# Fitting a nanobody to a NifB/NifX family protein

How does a binder grip a surface where acidic and basic side chains lie right beside nonpolar patches? Charged groups need suitable partners to offset the water they lose, while nonpolar patches need side chains of matching shape. Here the surface is a helix and its neighboring strands and loops, on a NifB/NifX family molybdenum-iron cluster-binding protein from Butyrivibrio.

Target sequence, possibly a single domain: MAEAVKAAIAFDNFDKPFVRFGKMDHVRVYEIEPDEIIEKELLDIPDASLFKTTEGNGCPGKNEPFLNEVAALLTGCKFLIVGETGGQPGRVLLRYGINVLEQQGEVAEVLGRLQAYLEKSK

Starting binder, a 117-residue nanobody (VHH): QVQLQESGGGLVQPGGSLRLSCAASGFISSIVMMRWYRQAPGEEREFVAFIEASDGSTNYADSVKGRFTISRDNGKNTLYLQMNSLKPEDTAVYFCVALRRDLKKSWGQGTQVTVSS

In silico complex, binder last:
Amino acid sequence: MAEAVKAAIAFDNFDKPFVRFGKMDHVRVYEIEPDEIIEKELLDIPDASLFKTTEGNGCPGKNEPFLNEVAALLTGCKFLIVGETGGQPGRVLLRYGINVLEQQGEVAEVLGRLQAYLEKSK
Amino acid sequence: QVQLQESGGGLVQPGGSLRLSCAASGFISSIVMMRWYRQAPGEEREFVAFIEASDGSTNYADSVKGRFTISRDNGKNTLYLQMNSLKPEDTAVYFCVALRRDLKKSWGQGTQVTVSS
Repeated sequence: MAEAVKAAIAFDNFDKPFVRFGKMDHVRVYEIEPDEIIEKELLDIPDASLFKTTEGNGCPGKNEPFLNEVAALLTGCKFLIVGETGGQPGRVLLRYGINVLEQQGEVAEVLGRLQAYLEKSK
Repeated sequence: QVQLQESGGGLVQPGGSLRLSCAASGFISSIVMMRWYRQAPGEEREFVAFIEASDGSTNYADSVKGRFTISRDNGKNTLYLQMNSLKPEDTAVYFCVALRRDLKKSWGQGTQVTVSS
């Protein structure tokens, strides 16, 4: 039986999709099934500055406590889709079973591409 | 609302060729991707190929790669599937599908392709 796959897409505070990982303001979570794609929820991403780190450059993508929080918020998602990311977010989120993907374009086009990929690799 | 109508199916011998067409009407500007699917009797629908509206990028199922070619006309109202080197296992009803910007799909009624000696 085919299972639904959840994918989160990163948006900035102007609701622009596919932003850099460090610029995420919120994510929208979509449930992808062979016959449909449904937006399920919107999740606000907390400001990385609220998460204490000993690393001094302030980059959200290098703030491991922040990355762990993002992964926890995305529990159940197989994918997080951003426009661009450094290597650390991908490594941290993968430990939680979340694959970070870099994509561009329109939301529906990107989700349709992912749906087709999932059908192909069945 | 988008309406799709397939045509071009029929009976063909193994090794033969057919060209399927899918005419789109209605809110065609809402289409972000068009796909071909097929379904043989008693089986689940199978992905065949897609083409993106934005840049014309294409993708194919492994079972048809190298034999089938998806394309659109410059007006972007008609989707084509050129099927060459047809095999009996290609026998199915072929469906045209449009994925719309609101994430909903529009389906055609299907056209029968039968490959038999």

None of these binders has been made or tested; all structures and binding effects are predictions. Numbering runs sequentially along each chain, without an antibody scheme. Each candidate is built on and compared with the template, the best design so far, and replaces it only by improving on it.

## Candidate 1: F50Y

Problem: The binder's F50, in CDR2, rests against A116 of the target's helix. In the computational model, does F50Y tighten or loosen the complex?

Solution: It tightens the modelled complex, and Y50 enters the template. Tyrosine rests on the same alanine, so the contacts leave the benefit of its hydroxyl unexplained.

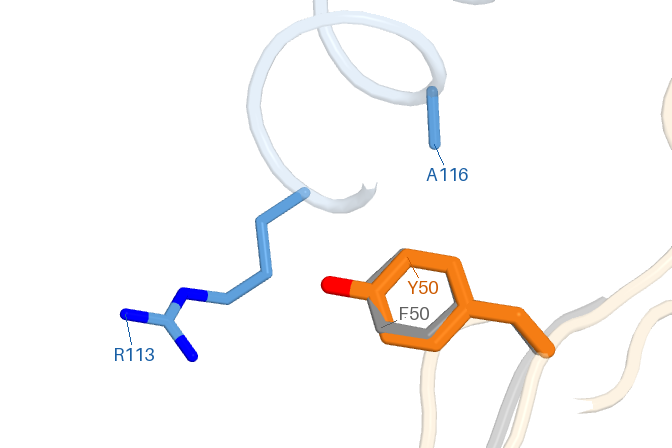
F50Y near R113 and A116, with the old side chain gray, the new one orange and target residues blue. These views use one predicted model apiece and draw its polar contacts as dashes; the text goes by what most predictions agree on, which may be fewer bonds.

## Candidate 2: L103V

Problem: L103, in CDR3, nestles among the target's Y30, I37, A108 and L111. Does L103V reduce the binder's affinity?

Solution: Yes, predicted affinity falls sharply. Valine keeps I37 and A108 but loses Y30 and L111. One carbon shorter, it probably leaves this hydrophobic pocket underfilled.

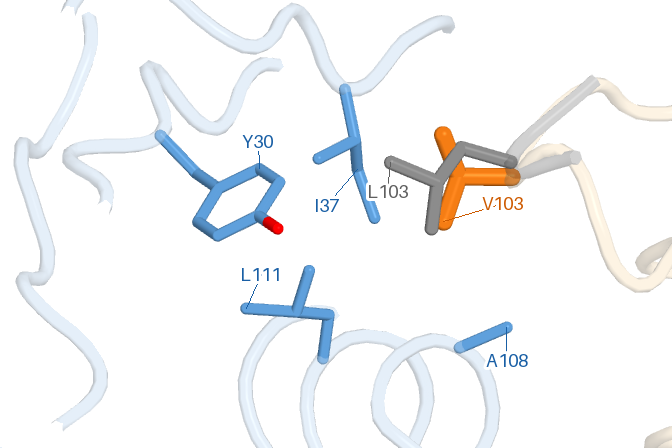
L103V with the target's Y30, I37, A108 and L111.

## Candidate 3: L103I

Problem: Isoleucine is an isomer of the leucine in that pocket. Indicate whether L103I raises, lowers or preserves binding.

Solution: It lowers predicted binding, though less than valine does. I103 meets the target's Y30, I37, I38 and A108 but misses L111. Branching next to the backbone, shared with valine, seems to suit the pocket poorly.

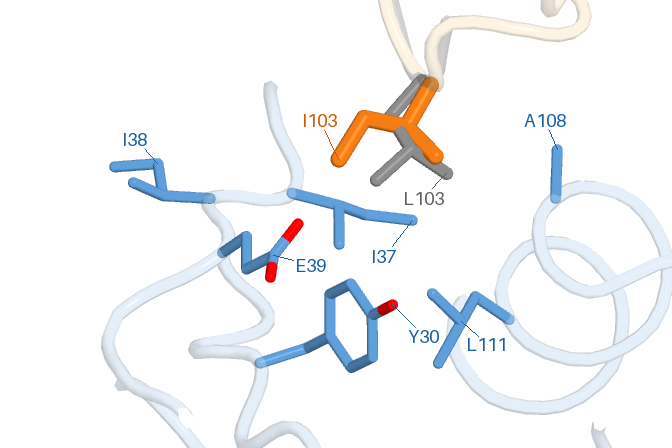
L103I among target residues including Y30, I37, I38, A108 and L111.

## Candidate 4: R100S

Problem: R100, in CDR3, only grazes the target's A108. Does R100S tighten or loosen the modelled complex?

Solution: Neither; the prediction is about the same, and R100 stays. Serine also just brushes A108. Elsewhere, the binder's R45 loses its salt bridge to the target's D35, at no evident net cost.

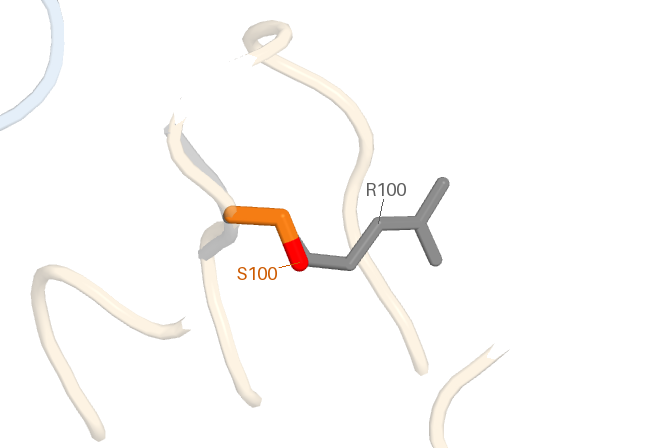
R100S, with no target residue near enough to draw.

## Candidate 5: N59W

Problem: N59, in CDR2, hydrogen-bonds to the target's K120. Does N59W reduce affinity?

Solution: Yes, computed affinity decreases. Tryptophan lies against A116 and K120, but the hydrogen bond disappears, as does one from the binder's Y60 backbone to K120. The binder's F47 shifts from K120 to E119, and its D62 gains a salt bridge with K120. The large ring apparently disrupts more than these new contacts repay.

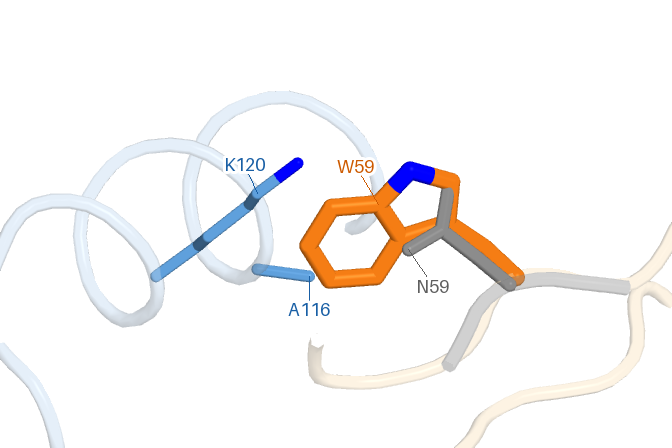
N59W beside the target's A116 and K120.

## Candidate 6: E52L/S57G

Problem: In CDR2, E52 lies against the target's E109 and R113, forming a salt bridge with the arginine but sitting close to the glutamate's like charge. S57 has no lasting target contact. Indicate whether E52L/S57G raises, lowers or preserves binding.

Solution: It raises predicted binding, and both changes join the template. L52 packs against the same two residues, while G57 makes no lasting contact. Relieving repulsion may outweigh losing the salt bridge, but glycine could also help the loop bend, and neither change is tried alone.

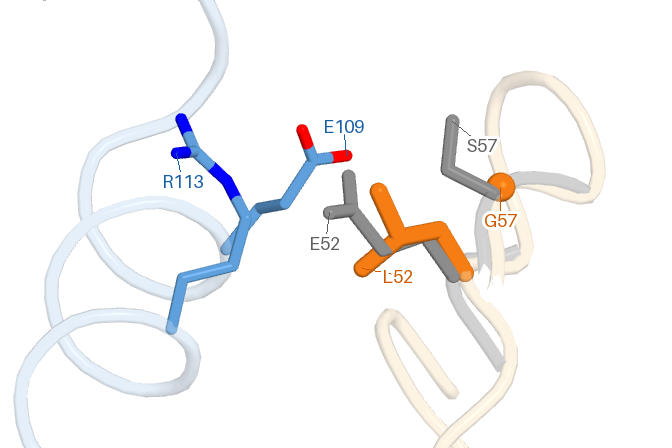
E52L/S57G with the target's E109 and R113.

## Candidate 7: S54R

Problem: S54, in CDR2, hydrogen-bonds to the target's E109. Does S54R tighten or loosen the modelled complex?

Solution: Neither; the prediction hardly moves, so serine remains. R54 forms a salt bridge with E109, but the cost of desolvating and ordering a long, charged side chain may cancel the gain.

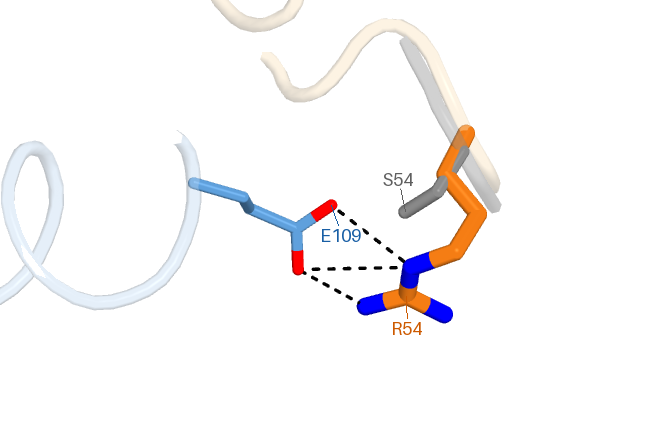
S54R next to the target's E109.

## Candidate 8: Y50F

Problem: In the current template, Y50 touches the target's R113 as well as A116. Does Y50F reduce affinity?

Solution: Yes, predicted affinity decreases. Phenylalanine keeps both contacts, so the hydroxyl is again favored without an identified bonding partner. It may simply suit the polar surroundings of R113.

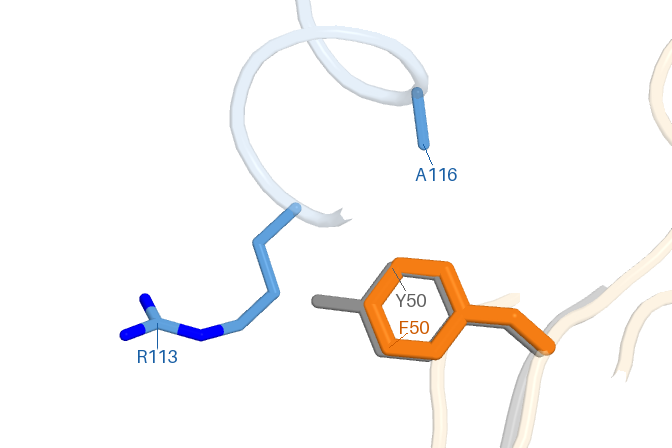
Y50F against the target's R113 and A116.

## Candidate 9: M33Y

Problem: M33, in CDR1, lies across G112 and R113 of the target's helix. Indicate whether M33Y raises, lowers or preserves binding.

Solution: It greatly lowers predicted binding, and the model cannot place the binder reliably. Glycine lets a partner come very close to the helix, and a rigid ring probably cannot fit where flexible methionine does.

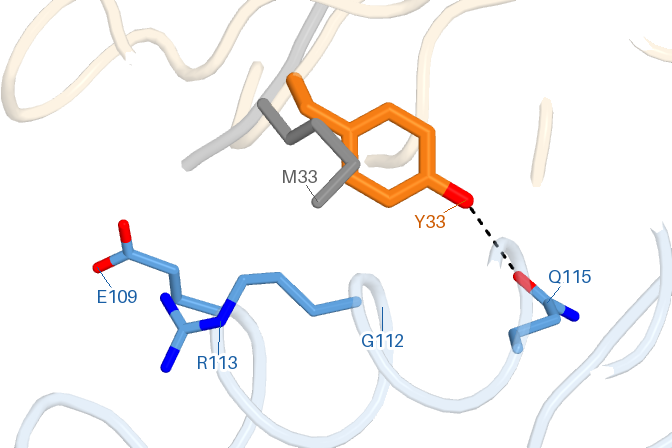
M33Y with the target's E109, G112, R113 and Q115.

## Candidate 10: L52R/L103F

Problem: The binder's L52 rests on the target's E109 and R113, and its L103 occupies the pocket of Y30, I37, A108 and L111. Does L52R/L103F tighten or loosen the modelled complex?

Solution: It loosens the modelled complex severely, leaving no trustworthy arrangement to inspect. Arginine might repel R113, and phenylalanine might overfill the pocket; either or both could be responsible.

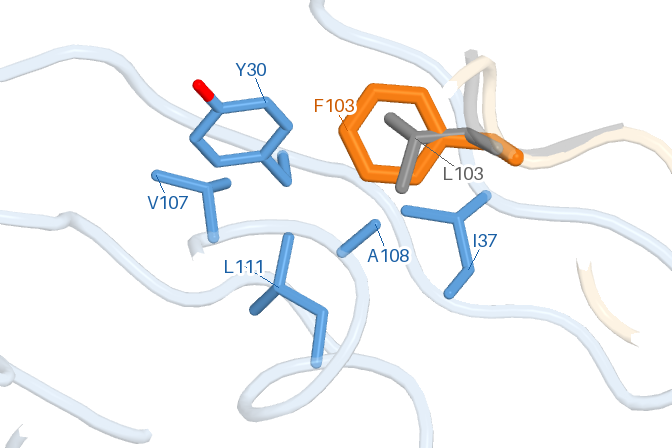
The L103F change with the target's Y30, I37, V107, A108 and L111.

## Candidate 11: N59D

Problem: Aspartate is a charged near-twin of the binder's N59, which hydrogen-bonds to the target's K120. Does N59D reduce affinity?

Solution: No, predicted affinity holds steady, and N59 is retained. D59 packs against K120 and forms a salt bridge with it. Because water competes for both charges, that pair may be worth no more than the hydrogen bond.

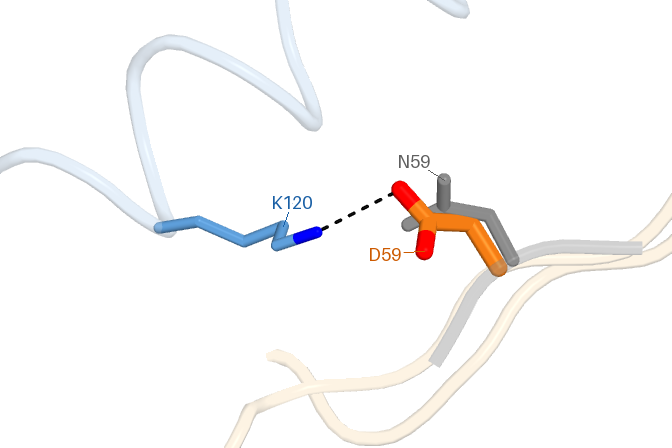
N59D beside the target's K120.

## Candidate 12: N59H

Problem: Histidine offers a polar ring in place of the amide that bonds to the target's K120. Indicate whether N59H raises, lowers or preserves binding.

Solution: It lowers computed binding. H59 still hydrogen-bonds to K120, but the binder's Y60 backbone no longer does. As with tryptophan, a ring seems too bulky here.

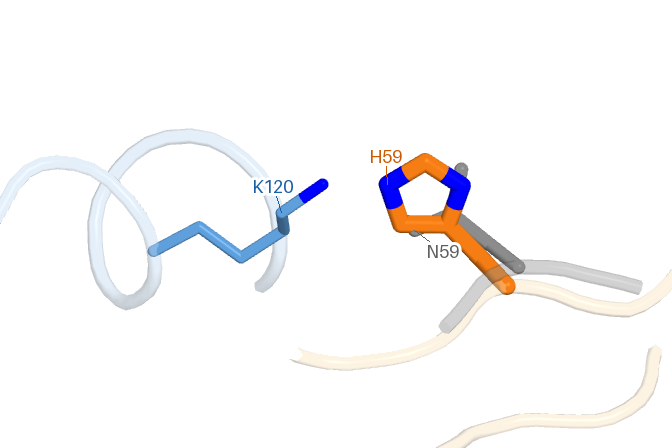
N59H beside the target's K120.

## Candidate 13: R100L

Problem: The binder's R100 makes only glancing contact with the target's A108. Does R100L tighten or loosen the modelled complex?

Solution: Neither; predicted binding is essentially unchanged, and the template stands. Leucine scarcely reaches A108 either, so its nonpolar surface probably has little to bury against.

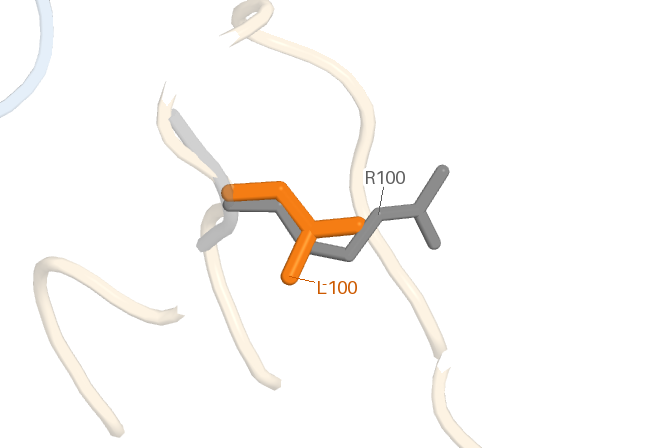
R100L, with no target residue within drawing range.

## Candidate 14: L52I/N59H

Problem: In CDR2, L52 contacts the target's E109 and R113, and N59 bonds to its K120. Does L52I/N59H reduce affinity?

Solution: Yes, predicted affinity drops steeply. I52 keeps both neighbors, and H59 bonds to and packs against K120. However, the binder's V32 loses contact with E109, and its D55 now sits near that like charge. N59H alone costs less, suggesting that isoleucine adds to the damage, at least in this pairing.

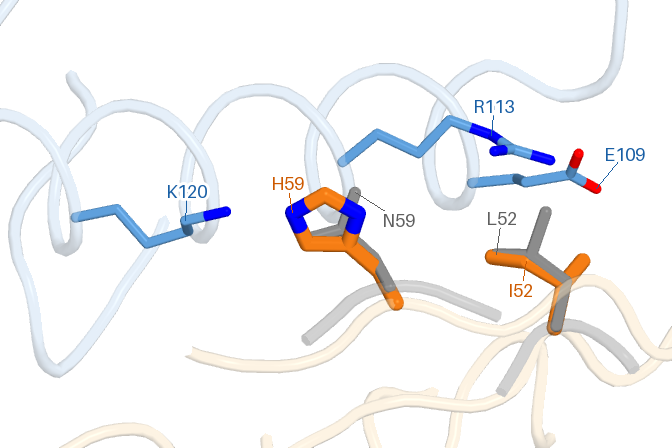
L52I/N59H with the target's E109, R113 and K120.

## Candidate 15: R35K

Problem: R35, in CDR1, hydrogen-bonds to the target's Q115 and to the backbone of its G112. Indicate whether R35K raises, lowers or preserves binding.

Solution: It preserves predicted binding, so R35 stays. Lysine keeps only the bond to Q115, which suggests that the one to G112 is dispensable.

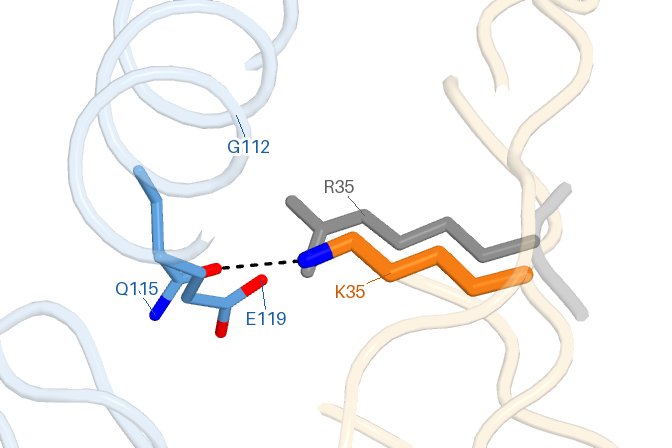
R35K near the target's G112, Q115 and E119.

## Candidate 16: K105F

Problem: K105, in CDR3, hydrogen-bonds to the target's Q115 and to the backbone of its P34. Does K105F tighten or loosen the modelled complex?

Solution: It tightens the modelled complex, and F105 is carried forward. The ring gives up both bonds and lies along the target's D35, E36 and I37, where a loop becomes a strand. Covering this surface probably pays more than hydrogen bonds that water can also supply.

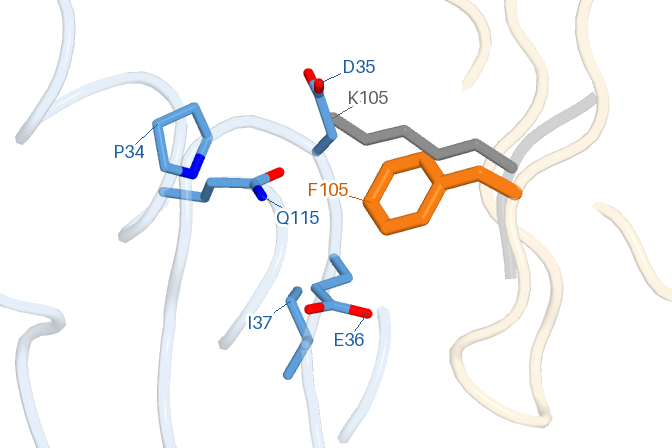
K105F with the target's P34, D35, E36, I37 and Q115.

## Candidate 17: L52F

Problem: The binder's L52 sits against the target's E109 and R113. Does L52F reduce affinity?

Solution: Yes, computed affinity falls a long way. F52 touches both residues, but the binder's M33 and Y50 lose R113, and its F47 loses A116. The larger ring seems to push its neighbors off the helix.

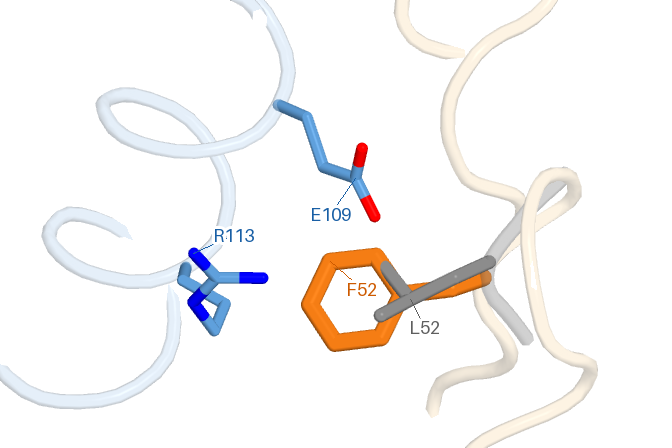
L52F against the target's E109 and R113.

## Candidate 18: R100N

Problem: Asparagine would put a small, neutral amide where the binder's R100 skims the target's A108. Indicate whether R100N raises, lowers or preserves binding.

Solution: It preserves predicted binding and is not adopted. N100 is just as marginal a contact, consistent with a position on the fringe of the interface.

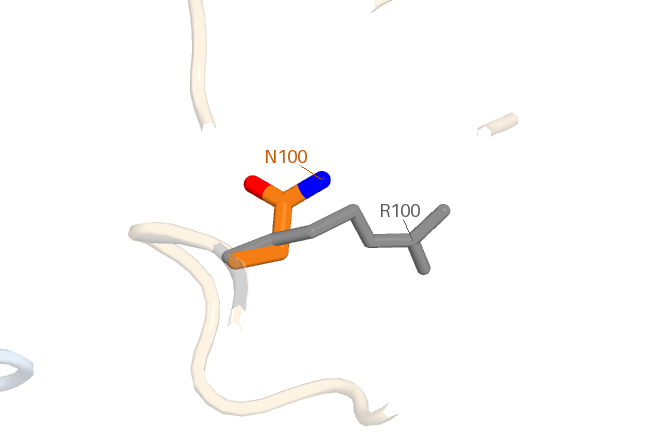
R100N, with no target residue close enough to show.

## Candidate 19: Y50D

Problem: The binder's Y50 covers the target's R113 and A116. Does Y50D tighten or loosen the modelled complex?

Solution: It loosens the modelled complex. Aspartate hardly reaches A116 and forms no salt bridge with R113. A short, charged side chain apparently cannot replace the ring's packing.

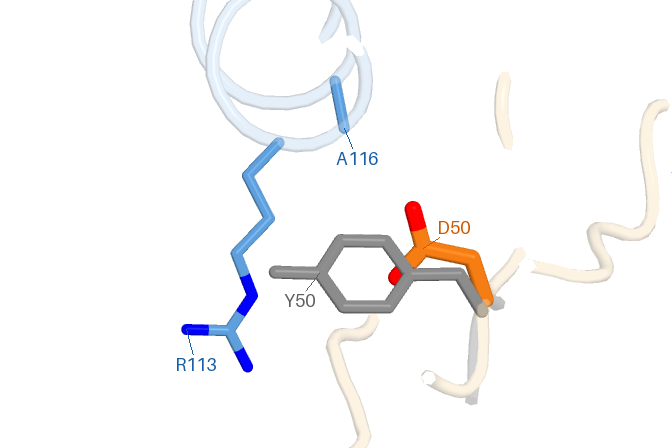
Y50D near the target's R113 and A116.

## What this target wants from a binder

The best design carries F50Y/E52L/S57G/K105F. It is predicted to bind far better than the starting nanobody, with a confidently modelled interface.

Final sequence: QVQLQESGGGLVQPGGSLRLSCAASGFISSIVMMRWYRQAPGEEREFVAYILASDGGTNYADSVKGRFTISRDNGKNTLYLQMNSLKPEDTAVYFCVALRRDLKFSWGQGTQVTVSS

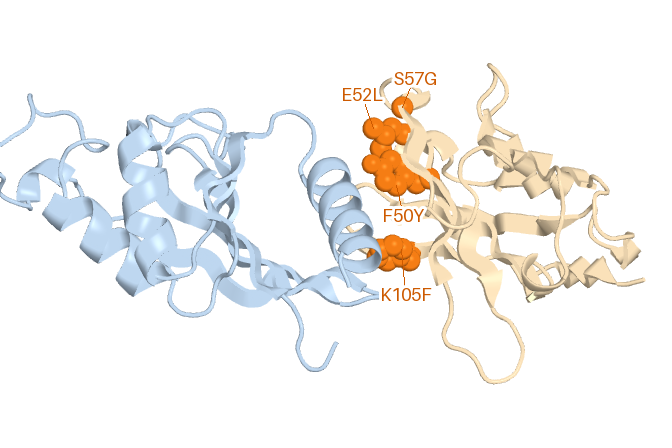
The final complex, with the target pale blue, the binder pale orange and the changed side chains as orange spheres.

The predictions favor closely fitted packing along the target's helix and the adjoining strand. On the binder, they favor leucine at 103 for the pocket of Y30, I37, A108 and L111, and phenylalanine at 105 over D35 to I37. Against the helix, they favor methionine at 33 over G112, tyrosine at 50 over R113 and A116, and leucine at 52 against E109 and R113, the last introduced together with G57.

Polar positions allow more choice. The models accept asparagine or aspartate at binder position 59 facing K120, serine or arginine at 54 facing E109, and arginine or lysine at 35 facing Q115. Position 100 tolerates every replacement tried. The binder's V32, Y37, R45, F47, Y60 and R101 also contact the target, but are never varied.

The predictions argue against bulky rings at 33, 52 and 59, valine or isoleucine at 103, and a short acid at 50. An added salt bridge brings no predicted gain at 54 or 59, so at this charged site, look first at how well a side chain fits.